Editing a nanobody against a FilR1 middle domain protein

The target is the methanogenesis regulatory protein FilR1 middle domain-containing protein from Methanolobus.

Target sequence: MKKSLLDVIFASGKRKNTLLLLREGSQEMKVLLQSMDTTRQALLPQLKILEENYLITRYGDTYELTPISKLIVNEMAPFVETLKVLDSNMDFWGERDLRFIPPELLDRIRELDPYQINEPAISNIHELNRDFTETSASSKCMCAVTNIFHPNFMELFALWTGNKVKITMVISEDLYNKLKTQNRDDFQQLLDNEYIRFKLYSKPFDFVYFALNDRCLLITMLRKDGWYDNKELISFSRSAINWGRNLLEYYEHSSTPITSID

Starting nanobody, numbered sequentially along the chain: EVQLVESGGGVVQPGGSLRLSCAASGFTVDLWYLYWYRQAAGIERELIASIESERVIFYVDSVKGRFTISRDNSENTMYLQMNSLRAEDTGLYYCAALSVFGSDDELYWGQGTLVTVSS

Predicted complex (target, then binder):
Amino acid sequence: MKKSLLDVIFASGKRKNTLLLLREGSQEMKVLLQSMDTTRQALLPQLKILEENYLITRYGDTYELTPISKLIVNEMAPFVETLKVLDSNMDFWGERDLRFIPPELLDRIRELDPYQINEPAISNIHELNRDFTETSASSKCMCAVTNIFHPNFMELFALWTGNKVKITMVISEDLYNKLKTQNRDDFQQLLDNEYIRFKLYSKPFDFVYFALNDRCLLITMLRKDGWYDNKELISFSRSAINWGRNLLEYYEHSSTPITSID
Amino acid sequence: EVQLVESGGGVVQPGGSLRLSCAASGFTVDLWYLYWYRQAAGIERELIASIESERVIFYVDSVKGRFTISRDNSENTMYLQMNSLRAEDTGLYYCAALSVFGSDDELYWGQGTLVTVSS
């Protein structure tokens, strides 16, 4: 009676999760029971199926992956992690225009975990995320790629540069024209600051903005229908910040420094 | 000196349409952030639409699909096209503007224009 490995692994959540838990090394039964919040009576039949299919070995009350199942789990874990990132917020992801993310980073979307989707109160639509502004003040750098200049940025930049935070702003052509035309003296003051660098990205912006500091990544995307819906993604994980750094480098590569106003 | 003057308010039947105008002076409408607020009797002034760039346009759910914010640089004027009006849309409508370098408390306001939706 031989079922496919796909069925053996994925037809039971207990079998799937057992293999994933054993990726970290051999585990005792009590650890498996605690991790999956289940009973010995419920888990034992599933462990026996995995054992009969050569996916785990048992020594006493301790279980470990076989060499064959290590191959499988090394492929399976990234796939399951990608599902985790998407599954908890599928309505959000299904509505987003993701074209601003290069394929290499989109393939690594699992690195955003953990994250949350915020929908700020409409009264706060003018404000940059408070967790981001506060963590920027204690970071070595704050970097943004943006189509907009948030209200209060002049005050925030003064606070951040006073704390010796290095600020990098990659801005759209539309925003550059606004800054140089409407508020030339203020913009020149920012360009003269040793902690602040501006770069011009002359290609189309298919998103609102993203920003990162040492502590978090913040992203505001457009919907597929082209509208902004006041939703933002924030993550404090090291992997998400590294992912965001790579996204910044992608945009910086196609950007030119702004050292003086044209 | 920055000034905003609303016009186009009035009385309209349910299902009708109105176009509000916000004439600006002292700045160029395509260079600033522009907003429409609404105040119903006994309620605080609430944001209903904004245009911060051609790609960053926001609407609250209650007006989305019915109202359209726009601007005309040659007239230096912002508009709110209001279609399929409902009784709950009755209120005082304000335009507002913010300099790109401005702080939240530096919004410039118009005087308001009254919209009444009644049969």

All structures and binding outcomes here are computed predictions, not measurements.

What does G102D do in the binder's CDR3, where the glycine only grazes the target's P151 and N152? Predicted affinity falls sharply against the starting design, which remains the incumbent, the best design so far. The variant cannot be placed reliably on the target. The loop may need glycine's small size or backbone freedom.

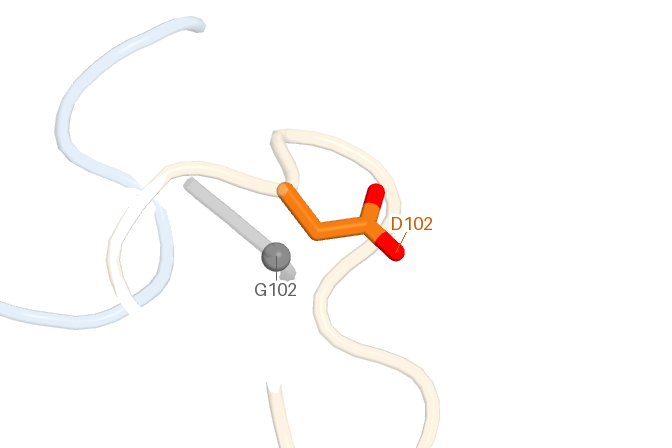
G102D laid onto the incumbent's pose, with the old residue gray and the new orange; target residues, blue in the close-ups, are too distant to appear here. Each close-up shows one of several predicted models, with close polar atoms joined by dashes; only those that persist from model to model count as bonds in the text.

How does S53E fare in CDR2, where the serine lies at the fringe of the target's N147, D174 and K178? It ranks far lower and is dropped. No dependable complex emerges, though a longer, acidic side chain could plausibly crowd this spot or repel D174.

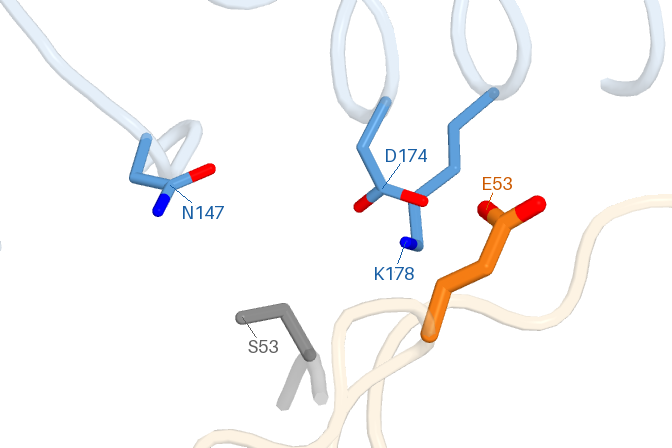
S53E laid onto the incumbent's pose, with target N147, D174 and K178.

The binder's Y59, in CDR2, rests against the target's W227, so what follows from Y59G? The calculation strongly disfavors it, and the incumbent stays. The binding geometry becomes uncertain, probably because glycine removes an aromatic contact and loosens the backbone.

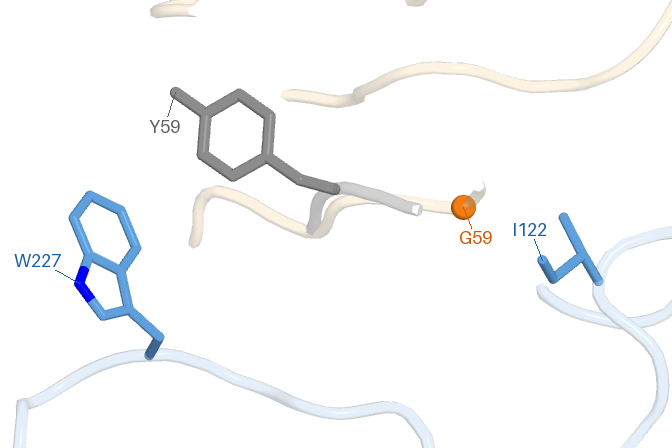
Y59G laid onto the incumbent's pose, with target I122 and W227.

What about G102L, at the CDR3 glycine that skims the target's P151 and N152? This edit ranks far below the incumbent and yields no trustworthy placement. Since both an acidic and a hydrophobic replacement do badly, the likely trouble is the loss of glycine itself.

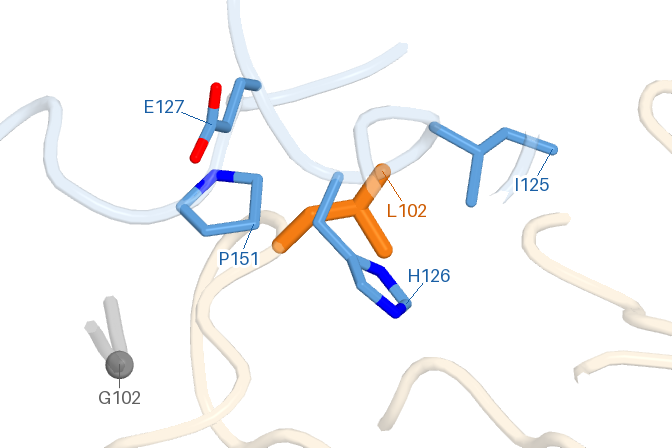
G102L laid onto the incumbent's pose, with target I125, H126, E127 and P151.

In CDR1, Y33 hydrogen-bonds to the backbone of the target's F149; how does Y33Q compare? Predicted affinity falls steeply, and the edit is discarded. There is no reliable structure to inspect. Glutamine can also form hydrogen bonds, but presumably lacks the reach and flat packing surface needed here.

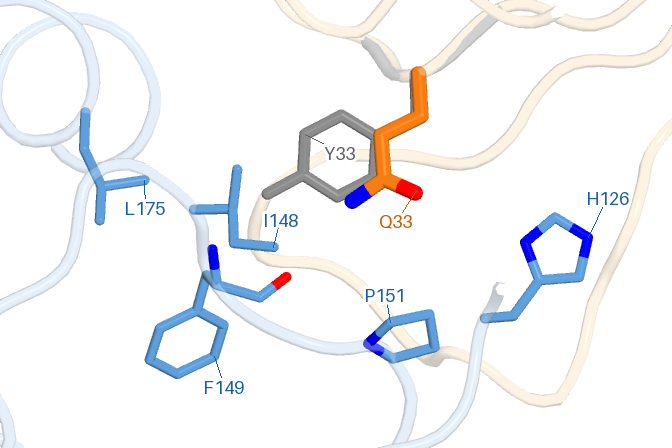
Y33Q laid onto the incumbent's pose, with target H126, I148, F149, P151 and L175.

What happens when S103G replaces the CDR3 serine that hydrogen-bonds to the target's N152? It is computed to be very unfavorable, leaving the starting design in place. The variant finds no convincing orientation, perhaps because this version of the loop depends on that bond to hold its position.

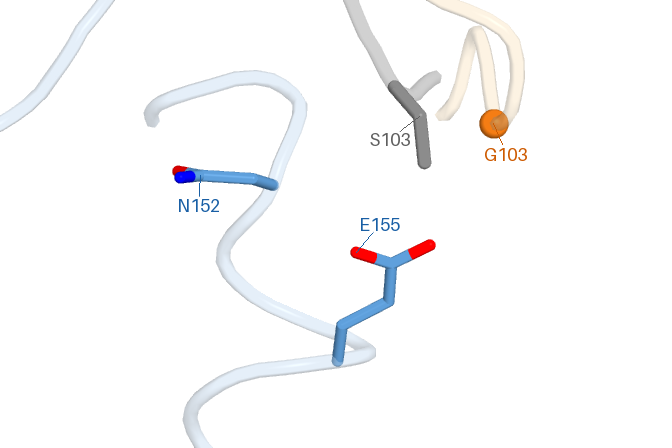
S103G with target N152 and E155.

Next along CDR3, D104 also hydrogen-bonds to the target's N152 and lies near its acidic E127. Where does D104L rank? Far higher, and it becomes the incumbent. The leucine gives up the hydrogen bond and settles against the target's P151. Relief of charge repulsion and a new nonpolar contact probably both help, although this trial cannot separate them.

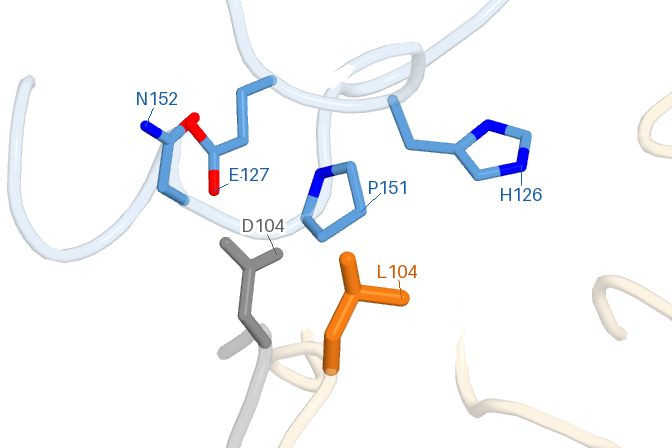
D104L with target H126, E127, P151 and N152.

With D104L carried forward, what comes of S50L, at a CDR2 serine in faint contact with the target's H126? Predicted affinity falls, so the serine stays. The leucine reaches the target's I125, but elsewhere the binder's F101 parts from target L190. Extra bulk here may shift how the whole nanobody sits.

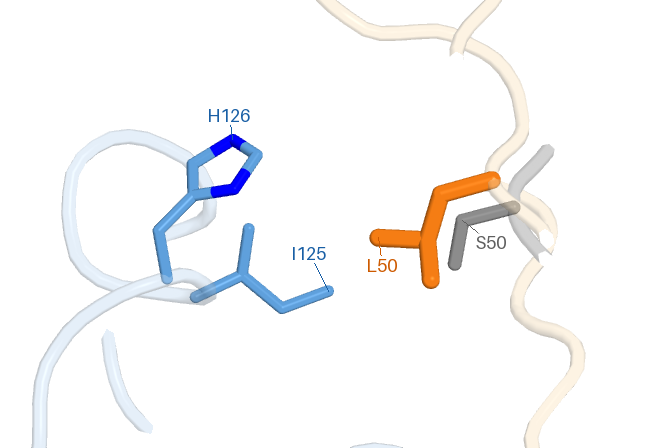
S50L with target I125 and H126.

How is S50R received at the same serine beside target H126? It ranks far lower than the incumbent, with no well-defined binding mode. Together with the leucine result, this suggests limited room, and burying a positive charge may add to the cost.

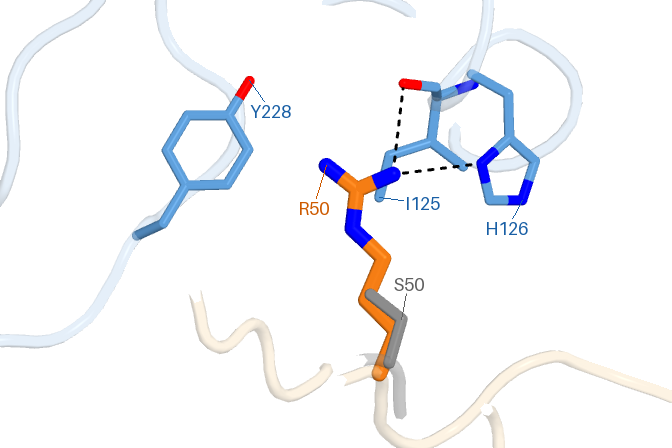
S50R with target I125, H126 and Y228.

What does S53E do now that the binder carries L104, with the serine still just brushing the target's N147, D174 and K178? It is again strongly disfavored and set aside. The glutamate forms a salt bridge with K178 but also approaches the like-charged D174. Although binder E52 gains packing against target H126, the binder's Y33, R55 and F101 lose contacts with the target's K178, F205 and L190, respectively. Repulsion and these disturbances seem to outweigh the salt bridge.

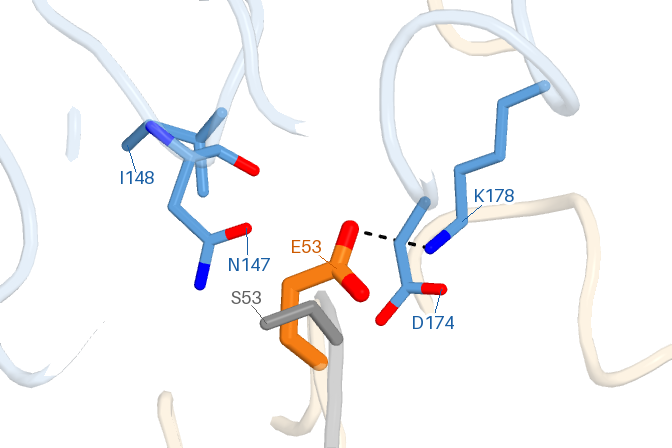
S53E with target N147, I148, D174 and K178.

S99 in CDR3 hydrogen-bonds to the target's N183, so what is the effect of S99N? Predicted affinity rises, and the incumbent is now S99N+D104L. Asparagine keeps the bond to N183. Meanwhile binder E52 gains packing against target H126 and a backbone hydrogen bond to target K178, while the binder's W32, Y35 and L98 lose contacts. The longer amide may allow a better seating, but these mixed changes do not settle the reason.

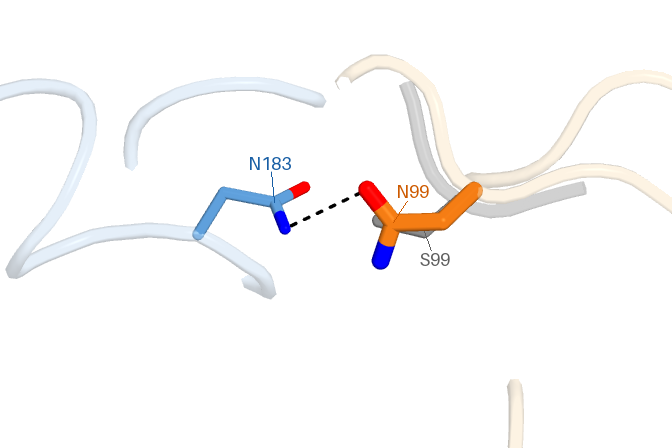
S99N with target N183.

How does V100L turn out, given that this CDR3 valine nestles against the target's F149 and K178? It ranks lower and is not kept. Leucine retains K178 but loses F149, and the binder's Y33, R55 and V56 also shed contacts, though its W32 regains target Q182. The compact valine probably fits this space better.

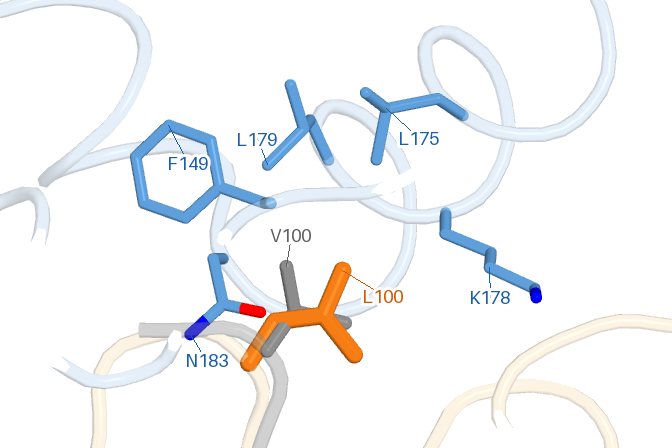
V100L with target F149, L175, K178, L179 and N183.

In CDR2, F58 spreads across the target's I122, I125, Y228, D229 and N230. What does the calculation make of F58K? It disfavors the edit, and phenylalanine remains. Lysine still lies along I125, Y228 and N230, but loses I122 and D229, forming no salt bridge with the latter. Contacts elsewhere are both gained and lost. A broad ring appears to cover this patch better than a flexible, charged chain.

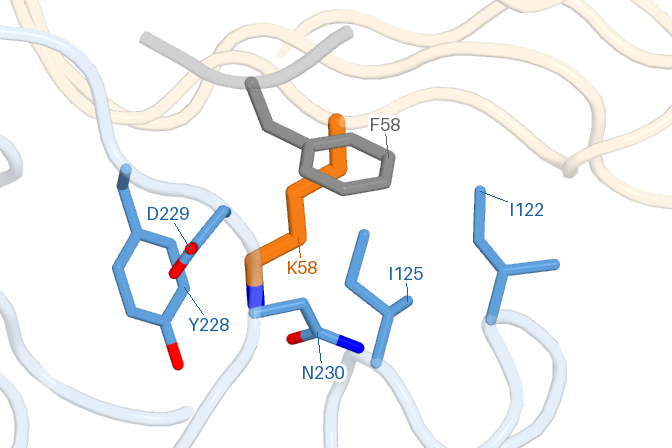
F58K with target I122, I125, Y228, D229 and N230.

What if V56Y replaces the CDR2 valine that sits against the target's N147, I148 and V208? Predicted affinity is about unchanged, so the incumbent holds. Tyrosine keeps I148 and V208 and trades N147 for target Y228. Gains and losses elsewhere may likewise cancel out.

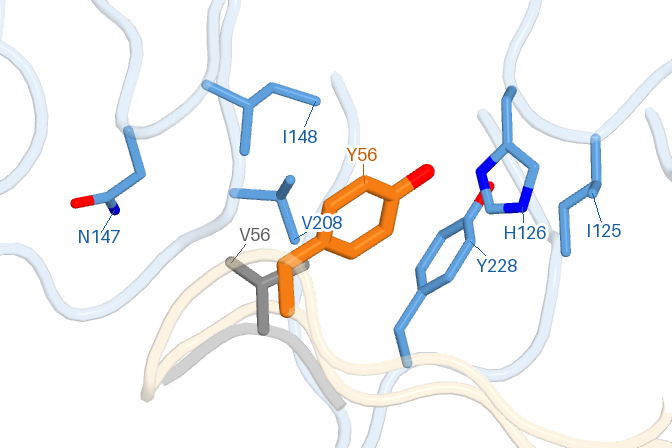
V56Y with target I125, H126, N147, I148, V208 and Y228.

How does S103G fare in the current CDR3, where the serine now only brushes the target's P151 and N152? It ranks about level with the incumbent and is not adopted. Glycine stays in light contact with P151, and binder W32 regains target Q182. The serine's earlier hydrogen bond to N152 is already absent, which may explain why a once costly edit is now neutral.

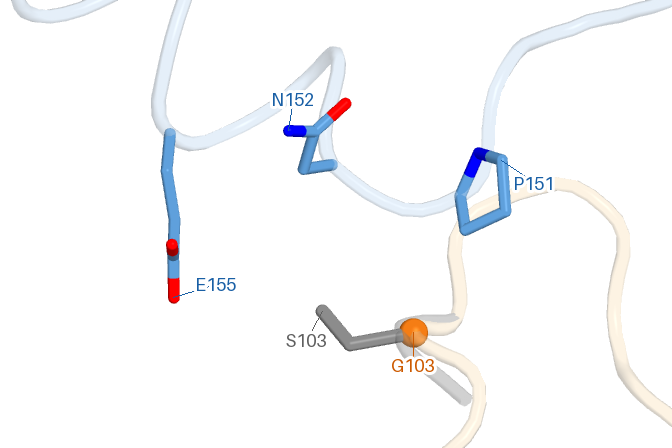
S103G with target P151, N152 and E155.

E52 in CDR2 leans on and hydrogen-bonds to the target's H126, while its backbone bonds to target K178. What results from E52L? The edit is computed to be favorable and joins the incumbent. Leucine keeps the H126 packing and the backbone bond, adds contact with target I148, and binder S50 takes over hydrogen bonding to H126. The benefit likely comes from adding nonpolar contact while the histidine still has a polar partner.

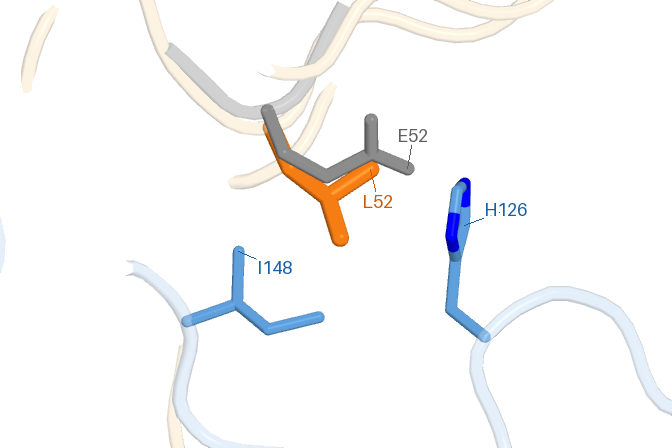
E52L with target H126 and I148.

What does D30S change in CDR1, where the aspartate scarcely reaches the target's K178? Predicted affinity holds roughly steady, and the incumbent is retained. Serine is just as marginal a contact. Binder R71 is no longer close to the like-charged K178, but binder F101 loses target L190. Position 30 seems to contribute little directly.

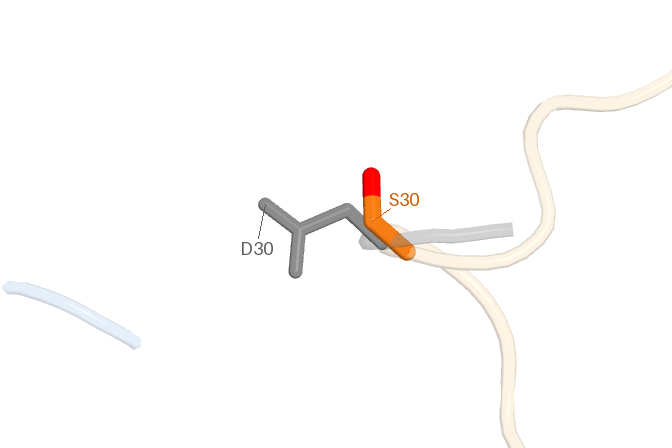
D30S, with no target residue near enough to be drawn.

The best design overall is E52L+S99N+D104L, which ranks far above the start and has a confidently predicted interface.

Its sequence: EVQLVESGGGVVQPGGSLRLSCAASGFTVDLWYLYWYRQAAGIERELIASILSERVIFYVDSVKGRFTISRDNSENTMYLQMNSLRAEDTGLYYCAALNVFGSLDELYWGQGTLVTVSS

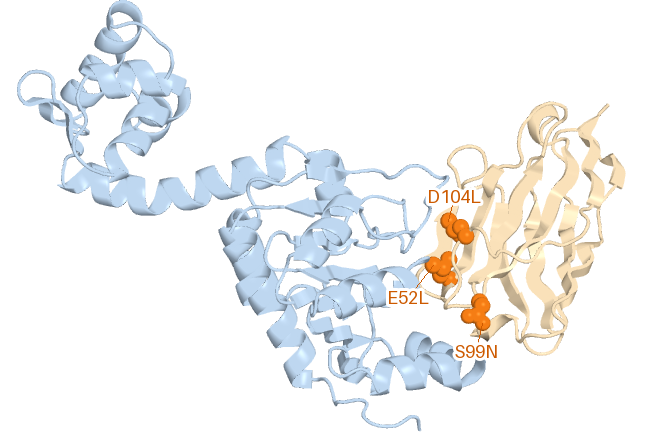
The whole final complex, with the target pale blue, the binder pale orange and the side chains that differ from the start as orange spheres.

Against this target, the predictions favor an interface carried by aromatic side chains. The binder's Y33 bonds to the backbone of target F149, its F58 covers the patch around target I122, I125 and Y228, and its Y59 meets target W227. Binder F101 also spans a broad surface including target F149, M154, L179 and F187, though no trial tests it.

Around these, the predictions favor leucine at binder position 52 against target H126 and I148, leucine at 104 against target P151, valine at 100 against target F149, and asparagine at 99 bonding to target N183. Small residues are preferred at the binder's S50, S53 and G102. Its positions 30 and 56 tolerate the replacements tried, as does 103 in the loop carrying N99 and L104. The choices to avoid, by these calculations, are acidic side chains near the target's E127 or D174, added bulk at binder positions 50, 100 and 102, and removal of the rings at 33, 58 and 59.